Designing a minibinder against ALG13

How does a small helical protein cover a greasy surface while also satisfying the charged and polar groups around it? That is the problem posed by this site on ALG13, a UDP-N-acetylglucosamine transferase subunit from fleas (Pulicidae), where helices and loops mix leucines and aromatic rings with lysine, glutamate and asparagine. All the structures and binding effects here are computed predictions, and none is a laboratory measurement.

The target sequence is: MSTIFMTVGTTSFDDAVSAVLKEDVIEIFKESGFKHMIIQVGNTKLNLDSSITYPGFNISCYKFKNSIQDDILKADFVISHAGAGSCIEVLNAKKPLLVVVNEKLMGNHQMELANTLANLGCLRYCTISNIKEVLRMDFTLLNSPPEKNTDRFVKYLNGVMGF

The starting binder, 84 residues long, is: GKSKLQILKEKVRMVVDLTEDKEHKKKLQDILAFANKIPDDEKITEDQLAEVVRMHVDILESPGGDAMYILIMGIMQKVFNDNA

Backbone model:
């Protein structure tokens, strides 16, 4: 494992970006064997250099690209905001995923989706306050997301509707 | 409590809101429009449910259907379990 990709989506999540730039979090990444982090920072108000170097670990930042798919595919670990599209894209690429939930934003559906996927063992989620504790967990223990099974979907929907 | 039809409408609405792909979103909006023609106090018929199922299967078998399966199944299980 070498590279972390972090994405905050099309707006911003400066609290989460600031959290992963703290020295104690960088040390956790290094202890886990990572050497590089790429951060898609969105429409950030932080004054960030495009490249930040720590001993044994370096970070590059960008605001937007046409697609984050290449950065997901290059990553060995992904940190994402709770956007459903980003989470599903990461899981579909079979990458270990940590979701950082923004408690300040409306989005009960986003938290419920993240919690549902976490209960299936497909990702872990955290808040900024407990990110260090969750980062120390073993992400190699995550399950693959369920493979598409159209017959299972049909049986499930008919069953819950009473047919 | 909510009826099974109300729960189904809620599930489809949530999936529409969470879907960014325009083509998938349009197909989901069509499912929601079909379901909304059925009053909340009526029971969905077998033929109506079969059409709802068929419209979902069309999405699941289209390009990007693997990703849509994760979203649709995840939300459906959540919504129906919460209202069980």
């Amino acid at each position: 494992m070498s590279t972390i990709f972090m994405t905050v989506g099309t707006t911003s999540f400066d609290d989460a970006v600031s959290a992963v730039l703290k020295e104690d979090v960088i040390e956790i990444f290094k202890e886990s064997g990572f050497k590089h982090m790429i951060i898609q920072v969105g429409n950030t108000k932080l004054n960030l250099d495009s490249s930040i170097t720590y001993p044994g670990f370096n970070i590059s930042c960008y605001k937007f690209k046409n697609s984050i798919q290449d950065d997901i595919l290059k990553a060995d670990f992904v940190i994402s905001h709770a956007g459903a599209g980003s989470c599903i894209e990461v899981l579909n690429a079979k990458k270990p995923l940590l979701v950082v939930v923004n408690e300040k934003l409306m989005g009960n559906h986003q938290m419920e989706l993240a919690n549902t996927l976490a209960n299936l063992g497909c990702l872990r989620y955290c808040t900024i306050s407990n990110i260090k504790e969750v980062l120390r967990m073993d992400f190699t223990l995550l399950n693959s997301p369920p493979e598409k099974n159209t017959d299972r979907f049909v049986k499930y929907l008919n069953g819950v509707m009473g047919f | 409590g909510k009826s099974k039809l109300q729960i189904l409408k809620e599930k489809v609405r949530m999936v529409v809101d969470l879907t960014e792909d325009k083509e998938h979103k349009k197909k989901l909006q069509d499912i929601l429009a079909f379901a909304n023609k059925i009053p909340d106090d009526e029971k969905i018929t077998e033929d109506q449910l079969a059409e709802v199922v068929r419209m979902h299967v069309d999405i699941l078998e289209s390009p990007g259907g693997d990703a849509m399966y994760i979203l649709i199944m995840g939300i459906m299980q959540k919504v129906f379990n919460d209202n069980a």

The binder meets the target mainly through its first, third and fourth helices. In what follows, residues numbered 84 or higher belong to the target, and lower numbers belong to the binder. Each variant is built on the best design so far, the incumbent, and compared with it.

We begin with Leu18 to Ile and Ala67 to Val, a pair computed to be unfavorable. In the first helix, Leu18 rests against the target's Ala84 and His109, whereas isoleucine keeps His109 and trades Ala84 for Leu113. In the fourth helix, valine settles against Ile88, which alanine only grazes. These modest shifts do not clearly explain the result.

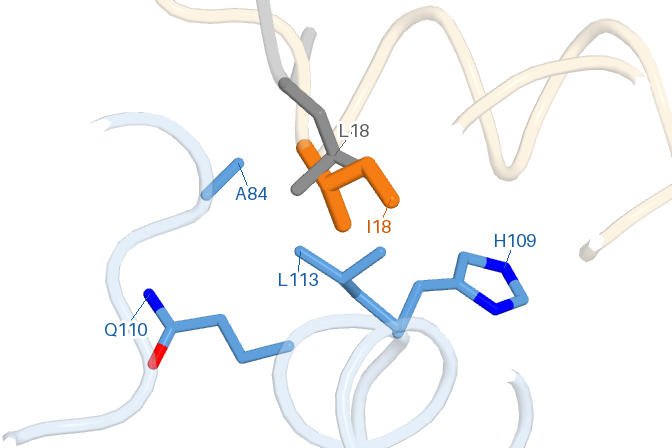
Leu18 to Ile, with the old side chain in gray, the new one in orange, and target residues Ala84, His109, Gln110 and Leu113 in blue. Only one of the repeated predictions is pictured each time, with dashes for its possible hydrogen bonds; the text counts only contacts that most of the models share.

With Glu46 to Gln and Leu60 to Glu, the variant is expected to be a weaker binder. Both sit in the third helix, and both keep their partners on the target. Glu60 adds a hydrogen bond to Thr150, but the binder's Glu61 loses its own bond to that residue. Placing a carboxylate against the nonpolar ring of Phe153 may also carry a cost.

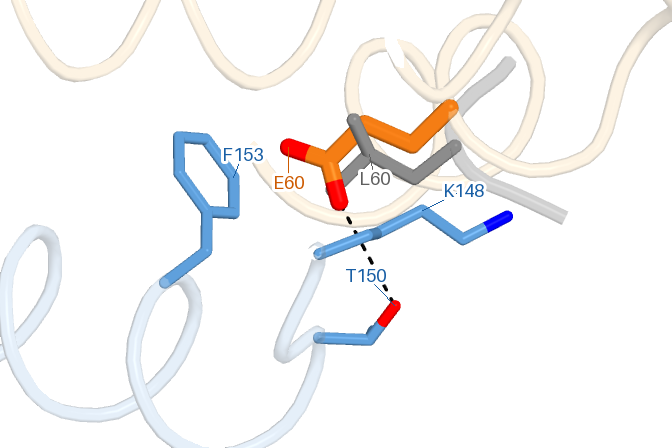
Leu60 to Glu beside the target's Lys148, Thr150 and Phe153.

Combining Leu60 to Val with Tyr69 to Phe is computed to be unfavorable. The shorter valine leans on the target's Lys148 and no longer reaches Phe153. In the fourth helix, Phe69 still lies along the target loop from Glu147 to Asn149 and picks up Phe153. Either the shorter reach or the missing tyrosine hydroxyl could be responsible.

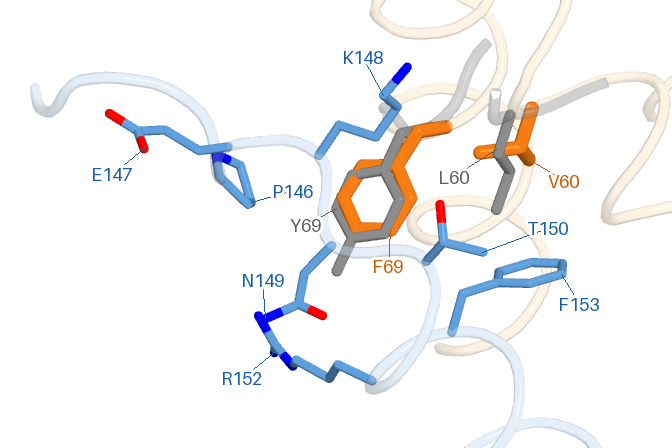
Tyr69 to Phe and Leu60 to Val, with the target's Pro146 through Thr150, Arg152 and Phe153.

Glu46 to Leu and Lys78 to His give what is expected to be a much weaker binder. In the incumbent, Glu46 touches the target's Phe163, and Lys78, in the fourth helix, lies against the oppositely charged Glu112. Histidine is shorter and mostly neutral, so it may suit that neighbor less well. However, this variant cannot be placed reliably on the target, so no new contacts can support the idea.

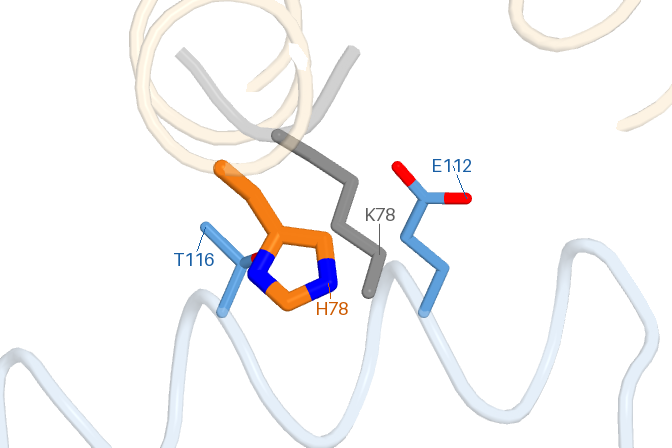
Lys78 to His, shown with the target's Glu112 and Thr116.

Changing Val57 to Ala, Ala67 to Tyr and Leu71 to Arg is computed to be unfavorable. Tyrosine reaches the target's Ile88, Leu91, Leu117 and Pro145, and arginine, a turn further along, gives up Leu113 for a salt bridge with Glu112. Meanwhile, Ala57 in the third helix nearly loses Thr150, and the binder's Asp66 loses its salt bridge to Lys148. The new contacts apparently fail to repay those surrendered.

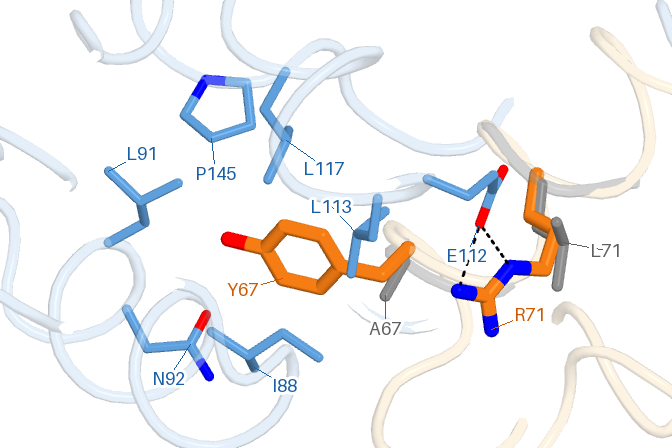
Ala67 to Tyr and Leu71 to Arg near the target's Ile88, Leu91, Glu112 and Leu113, with the old binder overlaid on the new pose.

The variant carrying Glu20 to Arg and Leu60 to Asn is expected to be a far weaker binder. Position 20, in a binder loop, loses only a glancing contact with the target's Gly85. Asn60 preserves the backbone hydrogen bond to Lys148 but leaves Phe153. Glutamate, valine and asparagine together suggest that leucine's nonpolar reach matters here, although none is tested alone.

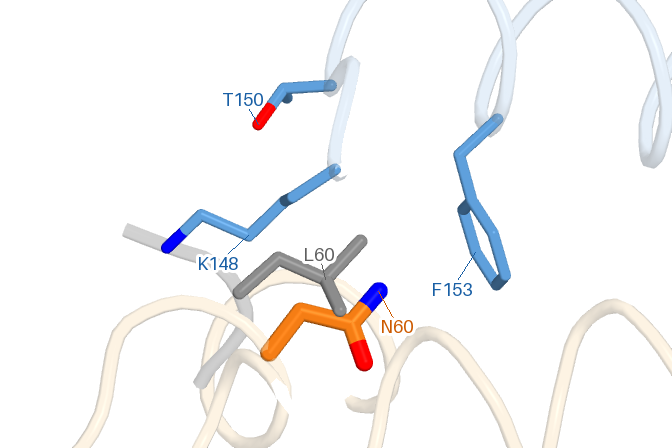
Leu60 to Asn with target residues Lys148, Thr150 and Phe153.

Tyr69 to Leu, paired with Asn81 to Thr, is computed to be strongly unfavorable. Where tyrosine spans the target's Glu147, Lys148 and Asn149, leucine holds only Lys148, and the binder's Glu61 loses its hydrogen bond to Thr150. Asn81, late in the fourth helix, has only a faint contact with Tyr156 to lose, so the missing ring seems the likelier cause.

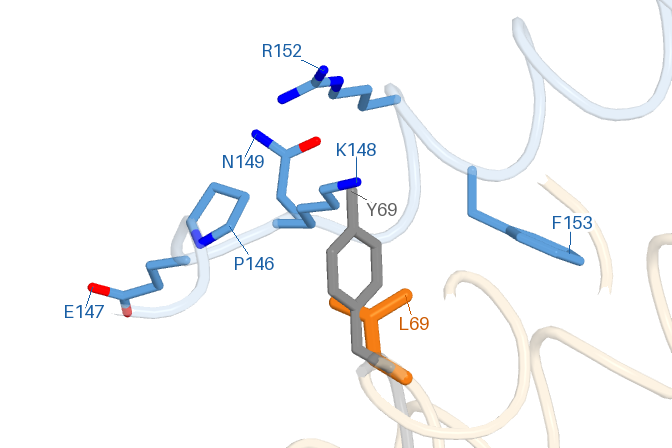
Tyr69 to Leu beside the target's Pro146 through Asn149, Arg152 and Phe153.

With Leu49 to Asn and Met76 to Phe, the design is expected to be a stronger binder. Asn49, in the third helix, stays against the target's Met161 and Phe163 and turns simple contact with Asn158 into a hydrogen bond, a natural role for an amide. Phe76, in the fourth, keeps Leu157 and exchanges packing against Phe153 and Tyr156 for a backbone hydrogen bond to Tyr156. Elsewhere, the binder's Lys11 gains a salt bridge to Glu112, and Ile44 reaches Phe163. The credit cannot be divided, and both changes enter the new incumbent.

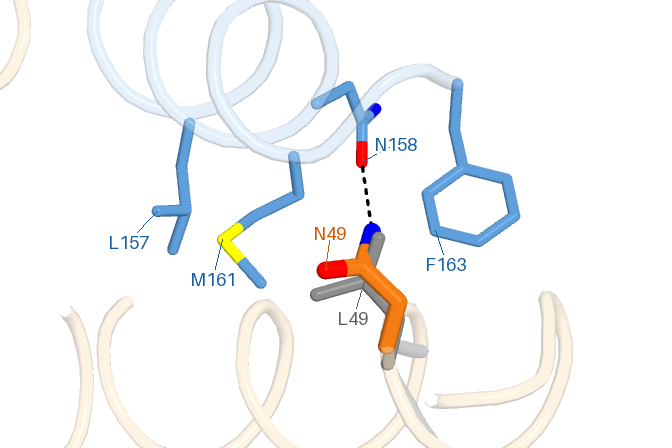
Leu49 to Asn among the target's Leu157, Asn158, Met161 and Phe163.

On that background, Asp17 to Ile with Ala67 to Leu is computed to be unfavorable. Ile17, in the first helix, still meets the target's His109, though its side chain cannot hydrogen bond. Leu67 gains fuller contact with Ile88 and Asn92, but the binder's Lys11 loses Glu112 and Leu18 loses Gln110. Valine, tyrosine and leucine at 67 all add contact in losing variants, which hints that extra bulk there disturbs the fit elsewhere.

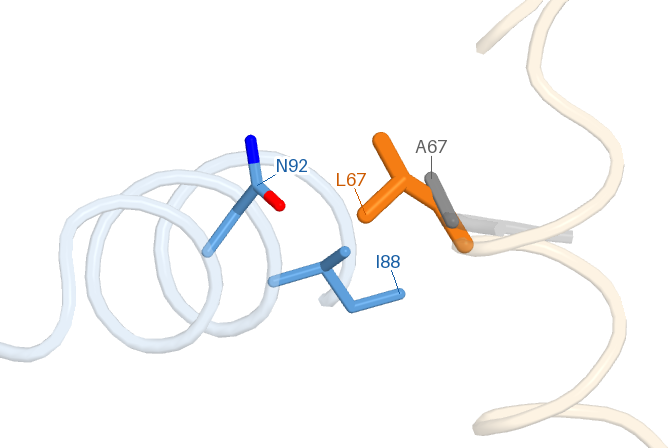
Ala67 to Leu next to the target's Ile88 and Asn92.

Leu8 to Phe, Asp17 to Leu and Asn49 to Pro together are expected to make a much weaker binder. Phe8, in the first helix, adds the target's Leu157 to its contact with Met161, while Leu17 drifts from His109. Pro49 keeps only Phe163, losing Met161 and the hydrogen bond to Asn158. Proline also lacks a backbone amide hydrogen and may distort the third helix.

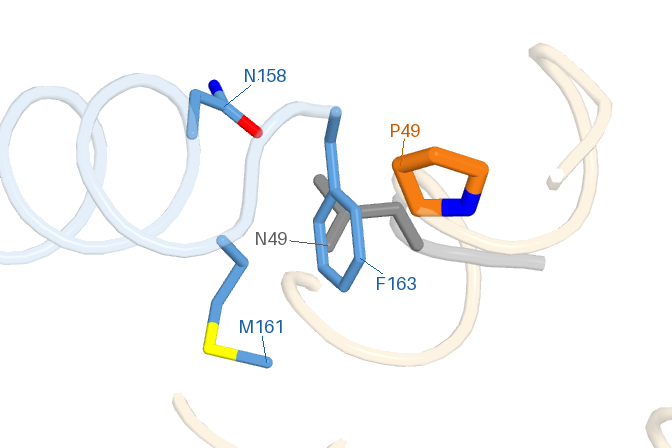
Asn49 to Pro with the target's Asn158, Met161 and Phe163.

The neighboring changes Tyr69 to Leu and Ile70 to Leu are computed to be highly unfavorable. Leu70 retains the target's Ile88 and Pro145 and adds Leu91. Leu69 touches Lys148 and Phe153 but abandons Pro146, Glu147 and Asn149. Both variants with this leucine fare very poorly, strengthening the inference that the loop prefers tyrosine's broad, flat side chain.

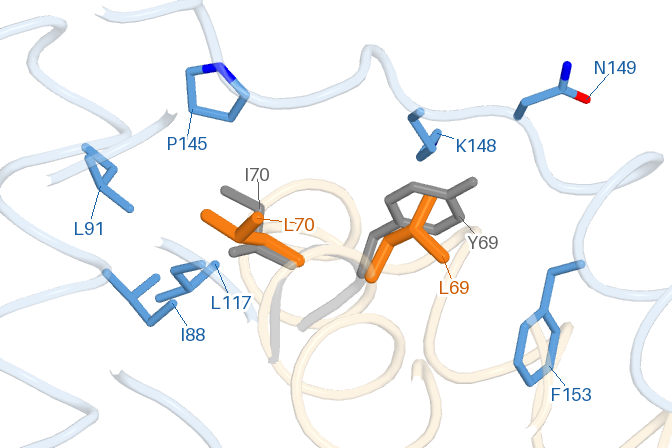
Ile70 to Leu and Tyr69 to Leu near the target's Ile88, Leu91, Pro145, Lys148 and Phe153.

Now take Met55 to Arg, His56 to Leu and Gly74 to Thr, a set computed to be favorable. In the third helix, position 55 has no lasting target contact in either form, and Leu56 offers Phe153 a wholly nonpolar partner in place of histidine. In the fourth, Gly74 makes only a backbone hydrogen bond to the target's Thr116, whereas threonine nestles against Leu113, Thr116 and Leu117. Filling that space is a plausible gain, though no change is isolated. All three pass into the incumbent, even though the binder's Lys11 loses Glu112 and Met73 loses Phe153.

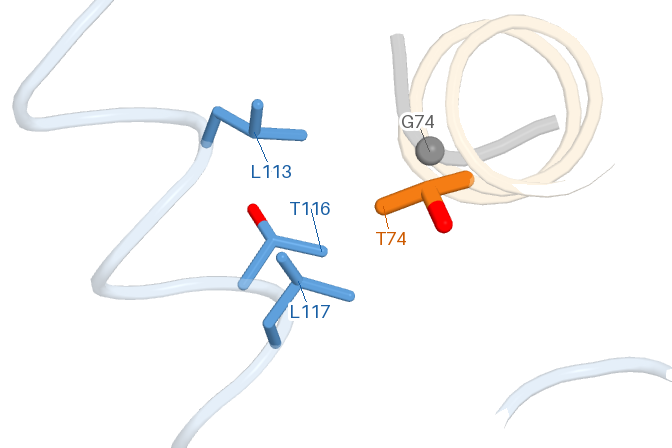
Gly74 to Thr among target residues Leu113, Thr116 and Leu117.

A variant with Lys11 to Ala and Met73 to Trp is expected to be a stronger binder. Position 11, in the first helix, has no stable partner before or after. In the fourth helix, Met73 touches only the target's Tyr156, while tryptophan spreads across Pro146, Arg152, Phe153 and Tyr156. Its large ring probably suits this cluster of proline, arginine and aromatic side chains. The binder's Glu61 also regains a salt bridge with Lys148, and both changes are kept.

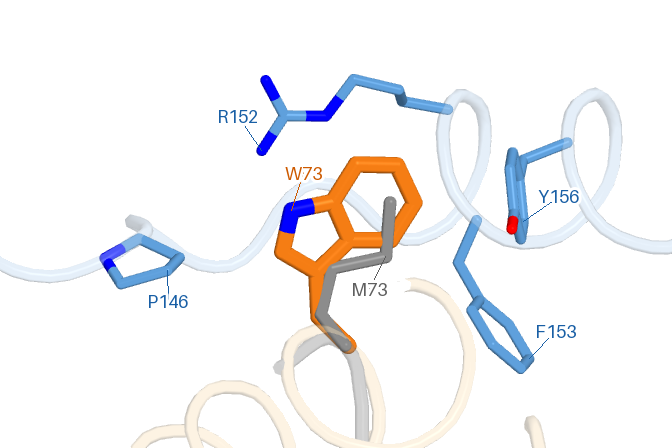
Met73 to Trp with the target's Pro146, Arg152, Phe153 and Tyr156.

Introducing Glu20 to Gln, Ile44 to Leu and Ile70 to Met is computed to be unfavorable. Position 20 still just brushes the target's Gly85. Ile44, in a binder loop, sits against Met161 and Phe163, which leucine scarcely reaches, and Met70 trades Asn92 for Ile88. Both of those replacements remain hydrophobic, so side-chain shape may be what matters.

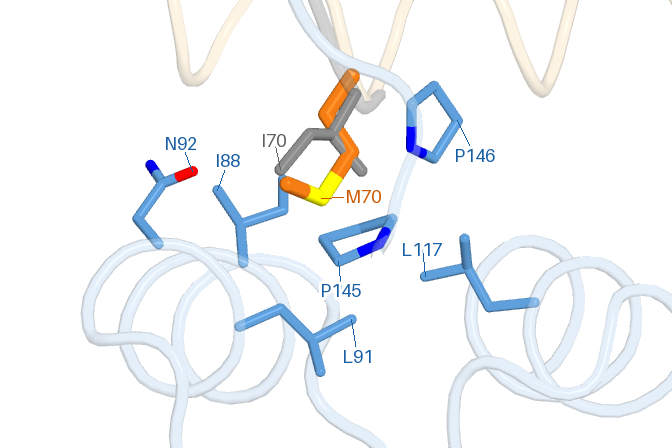
Ile70 to Met near the target's Ile88, Leu91, Asn92 and Pro145.

After Asp66 to Tyr and Leu71 to Ala, the design is expected to be a far weaker binder. Tyr66, early in the fourth helix, contacts the target's Asn92, Glu147 and Lys148 and hydrogen bonds to the backbone of Pro146, but it forfeits the salt bridge to Lys148. Ala71 loses Ile88 and almost loses Leu113. The missing charge pair, the hydrophobic gap or both could account for the drop.

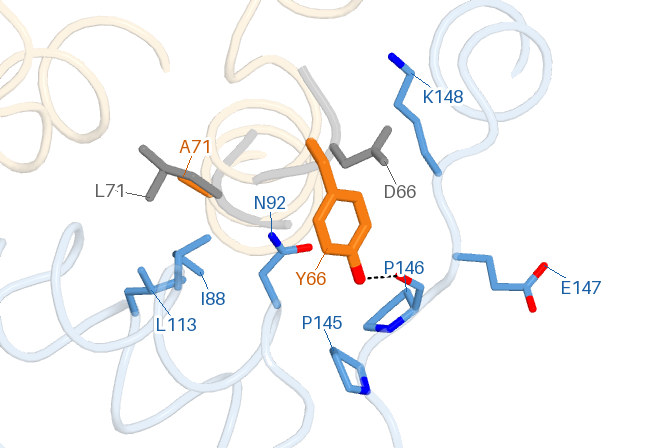
Asp66 to Tyr and Leu71 to Ala, with the target's Ile88, Asn92, Leu113 and Pro145 through Lys148.

Met14 to Asn, Glu20 to Phe and Lys78 to Gly are jointly computed to be unfavorable. Met14, in the first helix, covers the target's His109 and Glu112, which asparagine only skims, and Phe20 finds nothing new. Gly78 gives up Glu112 and Thr116 and may loosen its helix. The binder's Asp82 also ends up near Glu112, where the like charges probably repel.

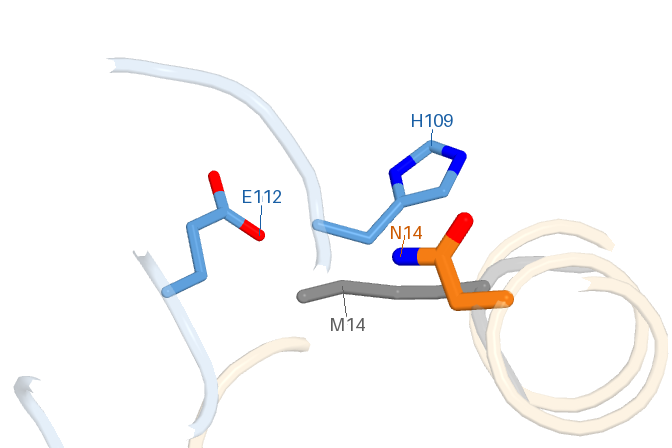
Met14 to Asn beside the target's His109 and Glu112.

With Tyr69 to Met, Ile75 to Arg and Lys78 to Glu, the variant is expected to be a much weaker binder. In this incumbent, Tyr69 both covers the target loop and hydrogen bonds to Arg152 and the backbone of Asn149. Methionine makes neither bond and shifts toward Thr150. Further along the helix, Arg75 trades nonpolar contact with Leu113 for a hydrogen bond to Thr116. Glu78 disengages from Glu112 and Thr116, as one might expect for an acid facing an acid.

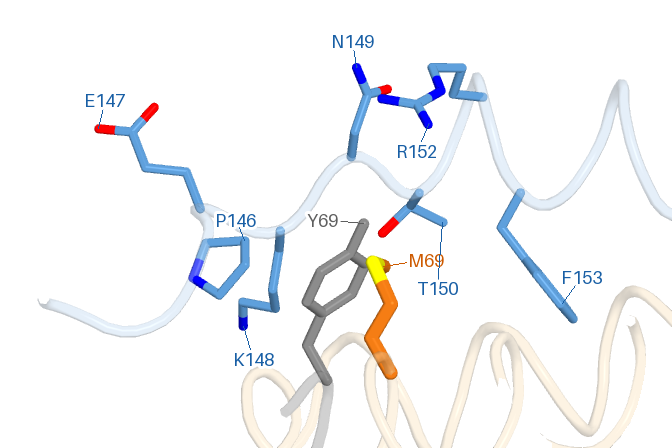
Tyr69 to Met along the target's Pro146 through Thr150, with Arg152 and Phe153.

The combination of Leu5 to Lys, Leu8 to Phe and Phe80 to Tyr is computed to be about neutral. Position 5, in the first helix, only grazes the target's Met161 either way. Phe8 gains Leu157, while Tyr80, late in the fourth helix, keeps Val160 but loses Leu157 and Met161. Gain and loss may cancel, and the incumbent stays.

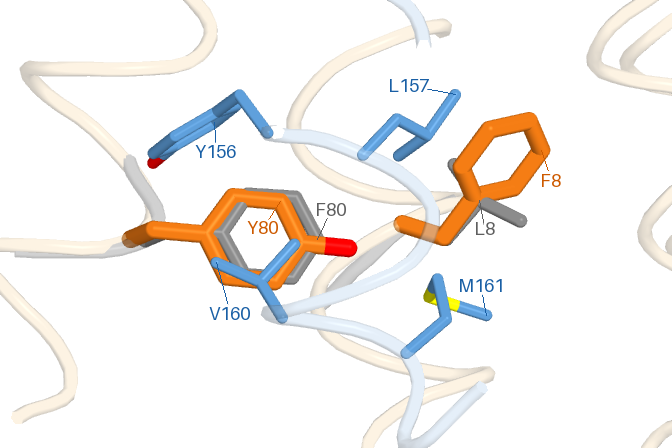
Phe80 to Tyr and Leu8 to Phe around the target's Tyr156, Leu157, Val160 and Met161.

The best design overall therefore carries Lys11 to Ala, Leu49 to Asn, Met55 to Arg, His56 to Leu, Met73 to Trp, Gly74 to Thr and Met76 to Phe. Its interface is predicted with confidence, and it is expected to be a much stronger binder than the starting design.

Its sequence is: GKSKLQILKEAVRMVVDLTEDKEHKKKLQDILAFANKIPDDEKITEDQNAEVVRRLVDILESPGGDAMYILIWTIFQKVFNDNA

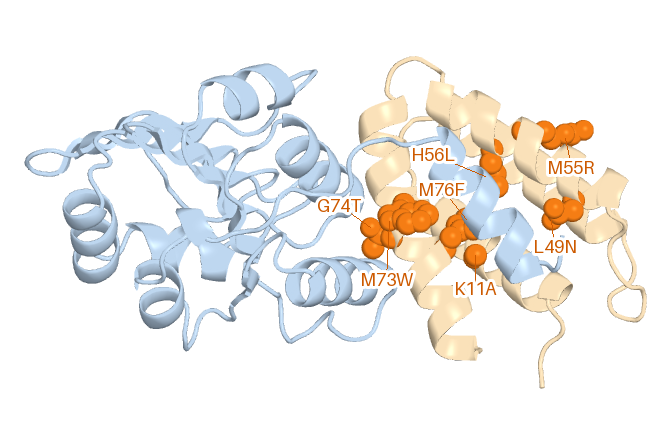
The whole final complex, with the target in pale blue, the binder in pale orange and the side chains that differ from the start as orange spheres.

So what does this target want? The changes come in groups, so preferences at single positions remain inferences. The predictions favor a fourth helix that carries most of the interface, with aromatic Trp73, Phe76 and Phe80 along the target helix from Arg152 to Met161. They favor Ile70, Leu71, Thr74 and Ile75 against the largely nonpolar patch around the target's Ile88, Leu91, Leu113 and Leu117, supported by leucines at binder positions 56 and 60 on Phe153, Ile44 on Met161 and Phe163, and Met14 and Leu18 on His109.

For the polar groups, the predictions favor matched partners from the binder: tyrosine at 69 along the target loop, acids at 61 and 66 for Lys148, asparagine at 49 for Asn158, and lysine at 78 beside Glu112. They argue against enlarging Ala67, replacing Tyr69, putting proline at 49, bringing acids near Glu112, and placing charges at 60, 71 or 75. On this surface, they rarely reward a new contact bought at the price of an established salt bridge or a well-fitted nonpolar side chain.